# A nanobody against aspartate 1-decarboxylase

Our starting design was a 121-residue nanobody modelled against aspartate 1-decarboxylase from a candidate-phylum bacterium. Both the structures and the changes in binding were computed, not measured.

Starting nanobody: QVQLVETGGGSVQAGDSLTLSCAASERLFNIIIMGWYRQVPGKEREPVAALRSGRGSTNYADSVEGRFTISRDNAKNTMYLRMSSLKPEDTAVYYCAAFTLDSGRRLLDYWGQGTQVTVSS

Target, possibly one domain of the protein: MQKIILNSKIHRMLVTNKNINYEGSIEIDKEILDLSNIHEGEMVQVVNLNTGERFETYTIAGKPGSRVCALNGGAARKGEIGDLLLIMSYCIIDLDKIETHKPTILIMGEGNEVKAKK

The two are predicted to dock like this:
């Protein structure tokens, strides 16, 4: 039996950019993606902590060290610059591995500085 | 180099009001957030109040909501924090900060040096 379980969570990611003319995606600083164990192209669930909006999209890698988080294409309709996001990825694992599974959790500080990794 | 300068700190008694000001030495462009943060010695710096550029909205920490008001005078390039009904637990160094996006699409942060607010019971 397999379960869909949390793989990674980025908590309180600040929206820095919007571009409705780009293909629908969420663009995240490559360094933050790497720390969060989220790969470019990976599907994520996004919750806008300011509005309660929820949506799914895929990630693209932003410039390393930029601290960028951009809502592109249709995702630009789901938030505003300055909003805080919860970004989650999920994985499929065997039920017998759940007790040893440890999701990666990043807690963002001010200006998308990584405050903690759990 | 842009500098943020806080003014208006000082010592007051519980129940008093105080207004902090934050002025930038030069105009900041592409501001994402401007806000007030505070730090008690030995503790992490915490957000107090923020102005967000996207929707022009304000956010407050639960501990100050209803008592503090953040505002901005664009003509004077100045941000304010009006603090009323002050409590001893509001004692901290208060910092203003601005977060901007530069032409290279990098998030930049600017911080003031801080101003002490002390509230006696």
């Amino acid at each position: 039996m397999q379960k869909i379980i949390l793989n990674s969570k980025i908590h309180r990611m600040l929206v820095t950019n919007k571009n409705i003319n780009y293909e629908g995606s969420i663009e995240i600083d490559k360094e933050i993606l790497d720390l969060s164990n989220i790969h470019e192209g990976e599907m994520v669930q996004v919750v806008n902590l300011n509005t309660g909006e929820r949506f799914e999209t895929y990630t693209i890698a932003g410039k390393p060290g930029s601290r960028v988080c951009a809502l592109n294409g249709g995702a630009a309709r789901k938030g505003e610059i300055g909003d805080l996001l919860l970004i989650m990825s999920y994985c499929i694992i065997d039920l017998d591995k759940i007790e040893t599974h440890k999701p990666t959790i990043l807690i963002m500080g001010e200006g998308n500085e990584v405050k903690a990794k759990k | 180099q842009v500098q943020l300068v806080e003014t208006g700190g000082g010592s007051v008694q519980a129940g008093d009001s105080l207004t902090l000001s934050c002025a930038a030495s030069e105009r900041l462009f592409n501001i994402i957030i401007m806000g007030w943060y505070r730090q008690v010695p030995g503790k992490e710096r915490e957000p107090v109040a923020a102005l967000r550029s996207g929707r022009g909205s304000t956010n407050y920490a639960d501990s100050v909501e209803g008592r503090f008001t953040i505002s901005r005078d664009n003509a004077k390039n100045t941000m304010y924090l009006r603090m009323s009904s002050l409590k001893p637990e509001d004692t901290a160094v208060y910092y203003c900060a601005a977060f901007t996006l530069d032409s290279g699409r990098r998030l930049l942060d600017y911080w003031g040096q801080g101003t002490q607010v002390t509230v006696s019971s």

Numbering ran sequentially along each chain, without an antibody scheme. The binder's CDR1 rested on the target's Thr16 and Ile81, and CDR2 lay along Glu80 to Asp83. CDR3 met the target's Ser66, Arg67, Glu110 and Gly111, while the framework reached Glu110 and Lys115.

Each step altered the incumbent, the best design so far. Throughout, the replaced residues are the binder's, and the partners they touch are the target's.

## The CDR2 and CDR3 contacts

We began with G54S, L101V and R105P. Gly54 had grazed Glu80 and Ile81, Leu101 was loosely against Thr16 and Asn17, and Arg105 brushed Asn17, Ser66 and Val68. The model returned essentially unaltered binding, so the incumbent stayed. Ser54 hydrogen-bonded to Asp83 and the Ile81 backbone, Val101 met Thr16, and Pro105 met Asn17 and Val68. The binder's Arg52 also came near the target's Arg12, and that repulsion may have offset the gains.

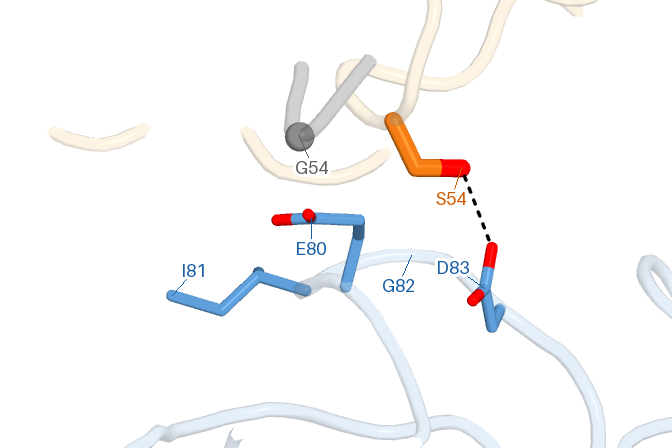
G54S beside the target's Glu80 to Asp83, with the old side chain gray, the new one orange and target residues blue. The close-ups each come from a single predicted structure, whose polar contacts are dashed; the text counts only contacts that most of the models share.

Next came S53D, G54S and L107R. Ser53 and Gly54 had skimmed Ile81, while Leu107 lay against Thr16, Arg67 and Gly111, its backbone hydrogen-bonded to Ser66 and Arg67. Interaction was predicted to be strongly disfavoured. No reliable pose emerged. Serine at 54 had been tolerated, so suspicion fell on the new charges, especially an arginine beside the target's Arg67.

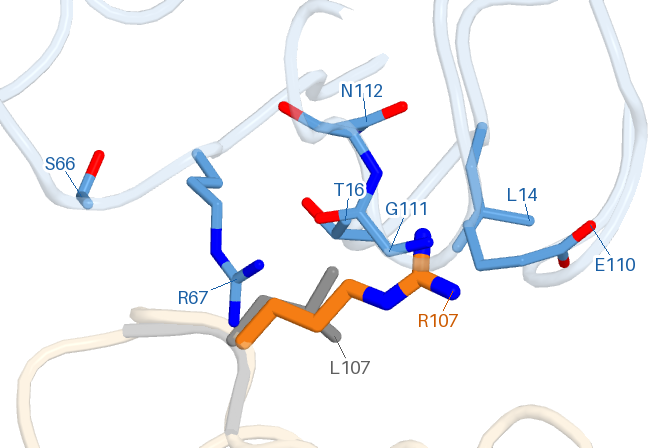
L107R laid onto the earlier pose, near the target's Thr16, Ser66 and Arg67.

I32R and S53V replaced Ile32, which rested on Thr16 and Ile81, and Ser53, at the edge of Ile81. Versus the incumbent, this was probably a far weaker binder. The model could not place it confidently; a long, charged arginine may have suited that largely nonpolar patch poorly.

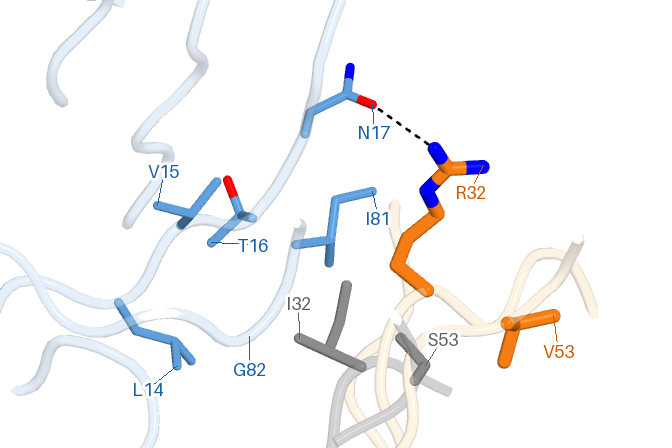
I32R and S53V near the target's Leu14, Thr16 and Ile81.

The following step combined R55I, R105E and L107Y. Arg55 had formed a salt bridge with Asp83, Arg105 lay lightly near Asn17, and Leu107 sat against Arg67. The probable result was severe impairment. There was no dependable pose, but isoleucine could not have kept the salt bridge, and tyrosine may have crowded the leucine's site.

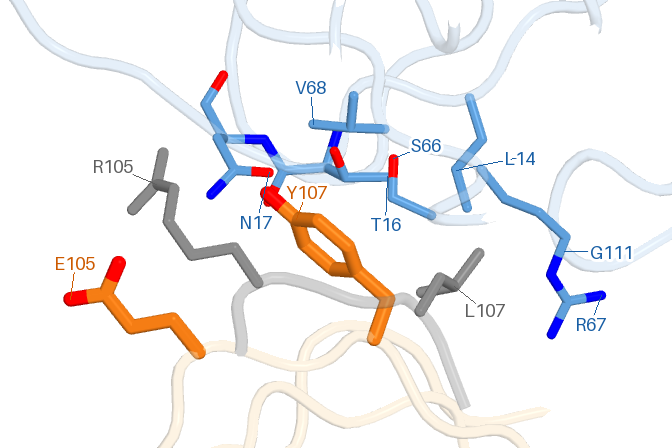
L107Y and R105E laid onto the earlier pose, near the target's Thr16, Asn17 and Arg67.

S53N, R105K and D109H changed two light contacts, with Ile81 and around Asn17, along with Asp109's salt bridge to Arg67. Carrying them, the binder was expected to attach far less firmly. Its placement became uncertain, perhaps because histidine offered Arg67 no negative charge.

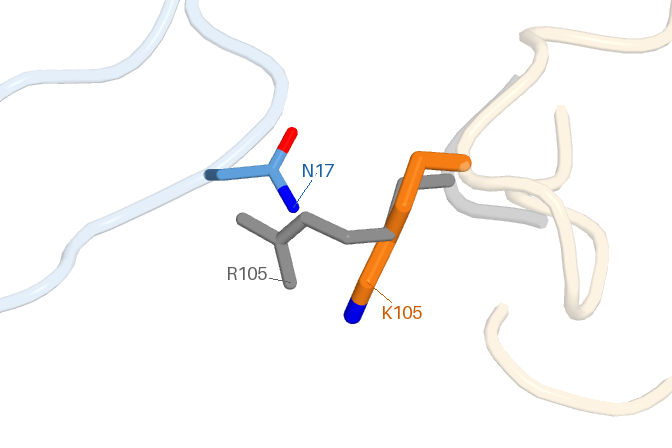
R105K beside the target's Asn17.

With L101F, R105P and D109E, we replaced two residues that grazed Asn17 and, again, the partner of Arg67. Model output showed greatly impaired binding, with no settled pose. Proline at 105 had been tolerated before, which pointed toward phenylalanine's bulk or glutamate's extra reach.

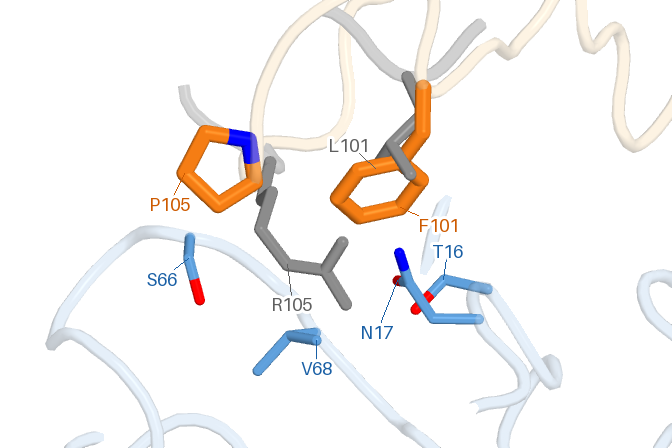
L101F and R105P near the target's Thr16, Asn17, Ser66 and Val68.

G54E, R55T and F99W altered Gly54 beside Glu80, Arg55 on Asp83, and Phe99 against Glu110 and Gly111. Under this variant, interaction was predicted to be heavily disfavoured. No convincing complex formed. Adding an acid and removing a base beside two target acids plausibly hurt, as might the larger ring.

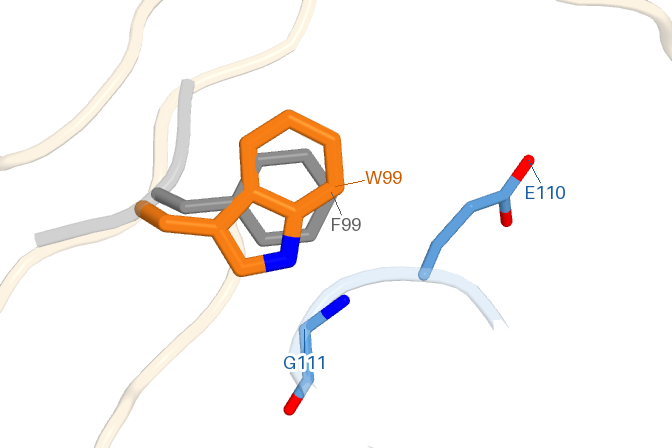
F99W beside the target's Glu110 and Gly111.

## Around the target's Leu14, Thr16 and Ile81

Then came I32V and G104D. Ile32 had rested on Thr16 and Ile81, while Gly104 had no lasting contact. This was probably the stronger binder, and it became the incumbent. Val32 kept both partners and added Leu14, and Asp104 formed a salt bridge and a backbone hydrogen bond with Lys63. Closer seating, the new charge pair or both could have helped.

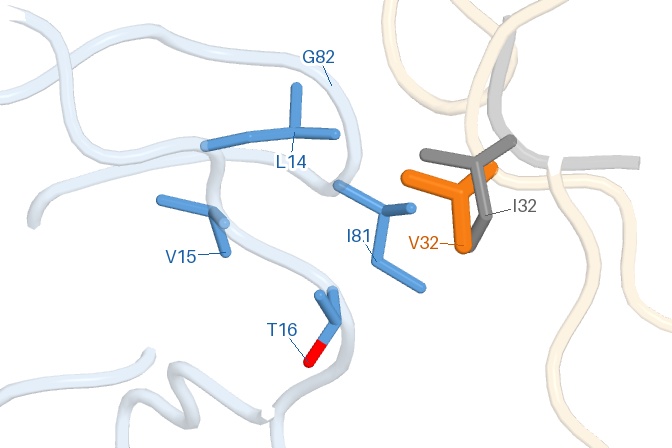
I32V among the target's Leu14, Thr16 and Ile81.

R52Y and F99Y put tyrosines where Arg52 had touched Gly82 and Phe99 had touched Glu110 and Gly111. The verdict was probable impairment. Tyr52 added Leu14 and Tyr99 kept its partners, but the binder's Gly54 lost a backbone hydrogen bond that the incumbent made to Ile81. A shift in CDR2 may have cost more than the ring supplied.

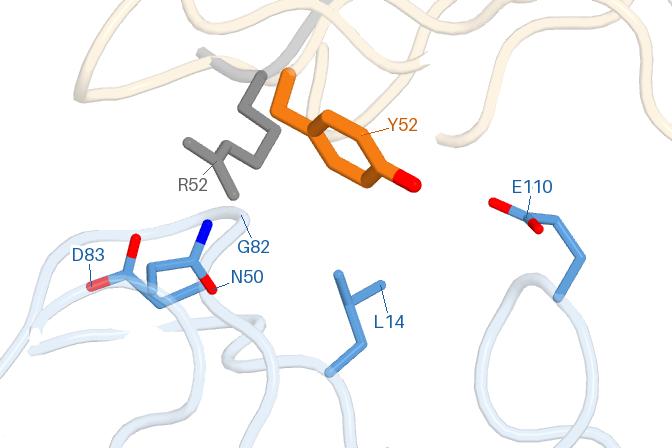
R52Y near the target's Leu14, Gly82 and Glu110.

V32I and T100V restored isoleucine where valine touched Leu14, Thr16 and Ile81, and changed a threonine with no regular partner. The binder was expected to attach less firmly. Ile32 missed Thr16 and Val100 still found no partner, although the binder's Arg52 gained a hydrogen bond to the Gly82 backbone. That hinted at a preference for valine at 32, though T100V might have altered the loop.

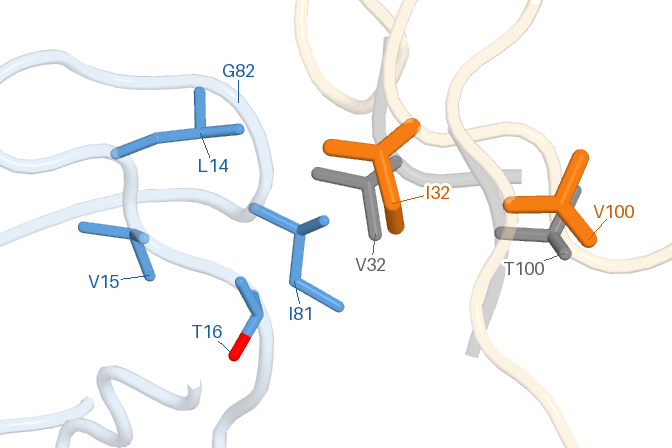
V32I and T100V, with the target's Leu14, Thr16 and Ile81.

G54N and F99I replaced the glycine bonded to the Ile81 backbone and the ring against Glu110 and Gly111. The model gave sharply impaired binding and no trustworthy pose. Asparagine may have strained the loop, or branched isoleucine may have been a poor substitute for a flat ring.

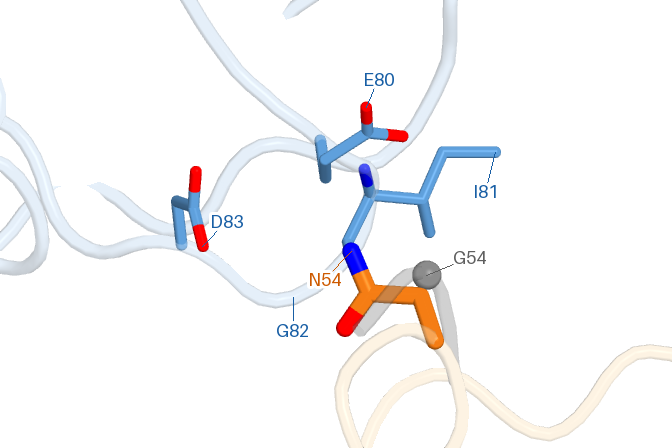
G54N beside the target's Glu80 to Asp83.

F99L and D109H removed that same ring together with the acid paired with Arg67. Interaction was predicted to be strongly disfavoured. The complex was again poorly defined, consistent with a need for the ring, the salt bridge or both.

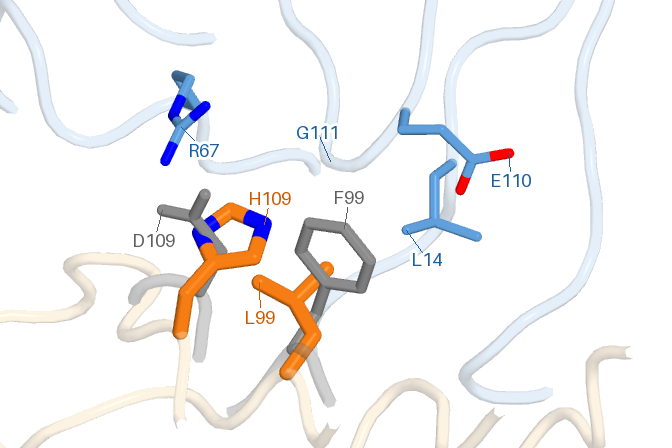
F99L and D109H near the target's Arg67, Glu110 and Gly111.

We then tried I31V, R52Y and D104G. Ile31 had brushed Ile81, Arg52 lay on Gly82, and Asp104 held Lys63. Against the incumbent, this was probably much the weaker binder. Tyr52 kept Gly82, but Val31 and Gly104 made no sustained contact. The binder's Val32 also left Thr16, and its Leu101 left Asn17. Losing the Lys63 pair may have loosened the wider interface.

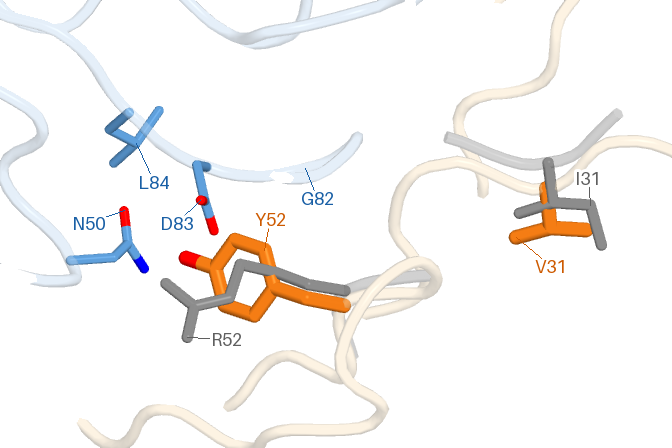
R52Y and I31V, with the target's Asn50, Gly82, Asp83 and Leu84.

## CDR3 and its neighbouring loops

S53W, L101H and L107Y introduced rings where Ser53 had skimmed Ile81, Leu101 met Asn17, and Leu107 lay among Thr16, Arg67 and Gly111. The prediction was severe impairment. With no credible pose to inspect, crowding was only a reasonable guess.

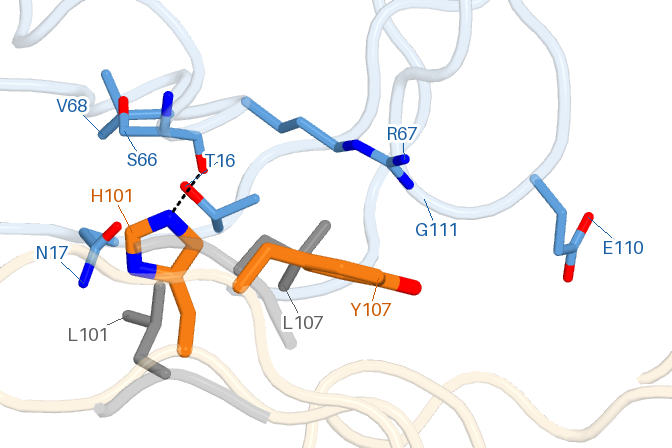
L107Y and L101H near the target's Thr16, Asn17 and Arg67.

I33L, R105Y and R106P followed. Ile33 had touched Leu14, Arg105 by now formed a salt bridge with Glu27, and Arg106 lay on Ser66. The binder was expected to attach much less firmly, and its position was unresolved. Tyrosine gave up the charge pair, and proline may have distorted the backbone just before the binder's Leu107.

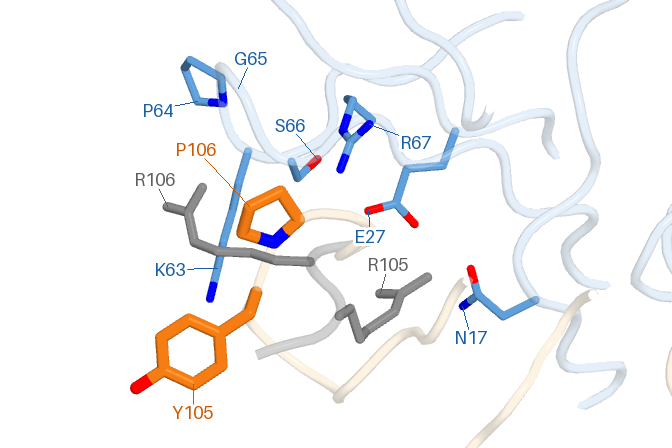
R105Y and R106P laid onto the earlier pose, near the target's Glu27, Lys63 and Ser66.

F99Y and L101T added hydroxyls where Phe99 had met Glu110 and Gly111 and Leu101 had met Asn17. The model indicated improved binding, and this became the incumbent. Tyr99 kept Gly111, and Thr101 settled on Thr16. The binder's Arg105 gained Asn17 and Tyr22, and its Arg52 bonded to the Gly82 backbone. The smaller threonine may have made room for Arg105, though neither replacement was tested alone.

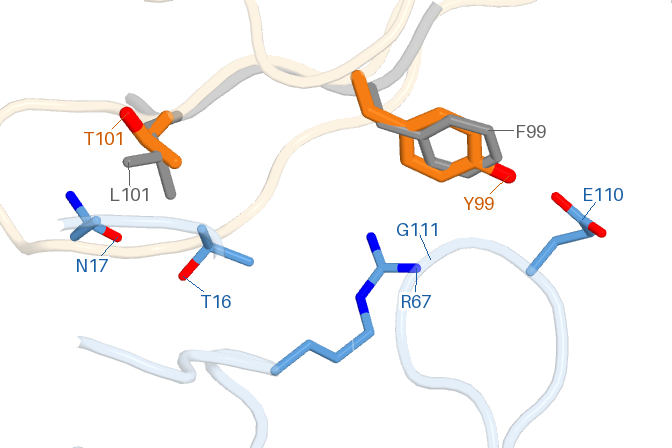
F99Y and L101T near the target's Thr16, Asn17, Glu110 and Gly111.

R55I and L107I changed the arginine lying on Glu80 and paired with Asp83, and the leucine bonded to Ser66 and Arg67. Interaction was predicted to be greatly disfavoured. Ile55 retained only Glu80. Ile107 preserved the packing and the Ser66 bond but lost the hydrogen bond to Arg67, and the binder's Arg105 lost one to Asn72. Nonpolar contact apparently could not compensate for these polar links.

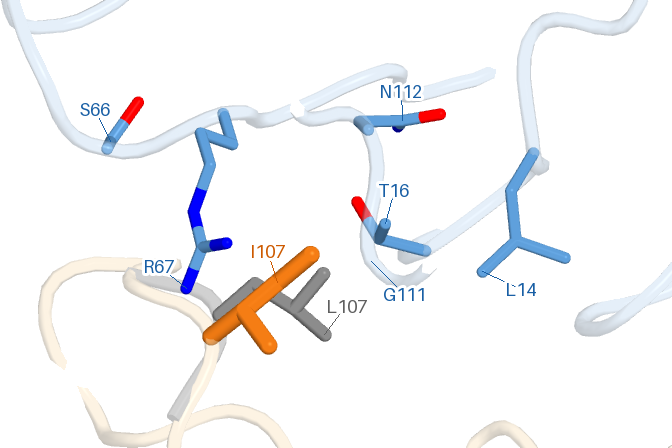
L107I near the target's Thr16, Ser66, Arg67 and Gly111.

S53P and R105K replaced the serine grazing Ile81 and an arginine that touched Asn17, Tyr22 and Val68 while bonding to Glu27 and Asn72. This was probably a far weaker binder than the incumbent. No pose was dependable. Proline may have bent CDR2, or lysine, despite its charge, may have failed to reproduce arginine's several bonds.

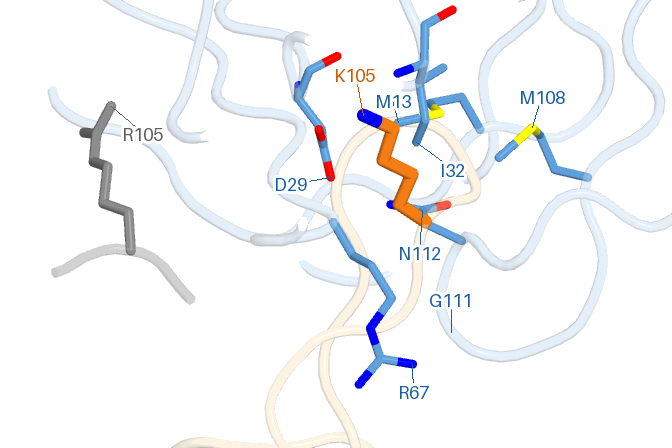
R105K laid onto the earlier pose, with the target's Arg67, Met108, Gly111 and Asn112.

I33E, M34V and R52Y came next. Ile33 had touched Leu14, Met34 had no steady partner, and Arg52 lay on Gly82 and Leu84, bonding to the Gly82 backbone. The result was a probable improvement, and all three were kept. Glu33 retained Leu14 and hydrogen-bonded to the Gly111 backbone, despite nearby Glu110's like charge. Tyr52 spanned Leu14, Gly82 and Leu84 and bonded to Glu110, while Val34 stayed out of contact. These gains apparently outweighed losses that included the bonds from the binder's Tyr37 to Glu110 and Gly54 to Ile81. Since R52Y had appeared in two poorer variants, its value probably depended on its neighbours.

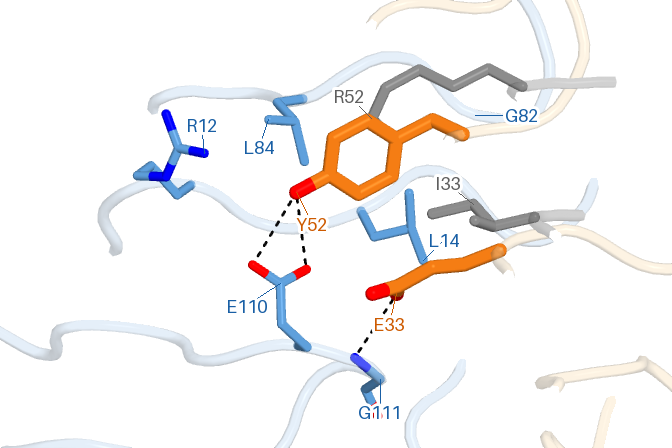
R52Y and I33E near the target's Leu14, Gly82, Leu84, Glu110 and Gly111.

## The interface as a whole

That variant was the best overall, carrying I32V, I33E, M34V, R52Y, F99Y, L101T and G104D. It was predicted to bind far better than the start, with a confidently modelled interface.

Final nanobody: QVQLVETGGGSVQAGDSLTLSCAASERLFNIVEVGWYRQVPGKEREPVAALYSGRGSTNYADSVEGRFTISRDNAKNTMYLRMSSLKPEDTAVYYCAAYTTDSDRRLLDYWGQGTQVTVSS

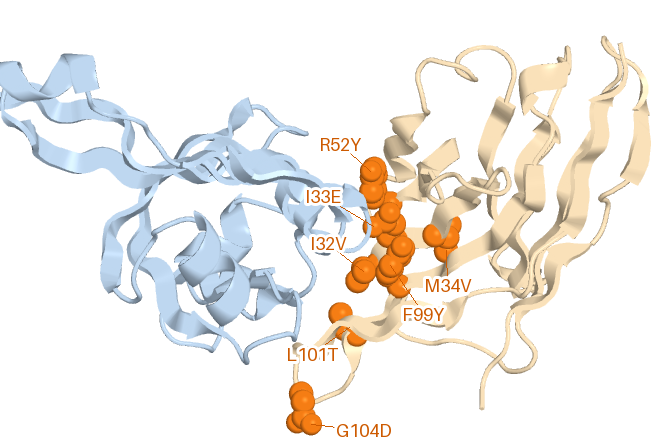
The final complex, with the target pale blue, the binder pale orange and side chains that differ from the start as orange spheres.

What did this target want? Replacements always came in groups, so each preference is an inference. The predictions favoured complementary charges: the binder's Arg55 against the target's Glu80 and Asp83, Asp104 against Lys63, Arg105 against Glu27, and Asp109 against Arg67. Between them, they favoured compact binder residues at 32 and 101 on the target's Thr16, phenylalanine or tyrosine at 99 on Gly111, and leucine at 107, with its backbone bonded to Ser66 and Arg67. The binder's Glu33 and Tyr52, introduced alongside Val34, combined packing on the target's Leu14 with hydrogen bonds to Gly111 and Glu110.

The predictions argued against rings at binder position 101 and against tryptophan or aliphatic side chains at 99. Every variant that replaced the binder's Ser53, Arg55, Leu107 or Asp109 also fared far worse, even with conservative replacements, and for Ser53 the slight contact did not explain why. Those four were the positions the predictions most favoured leaving alone.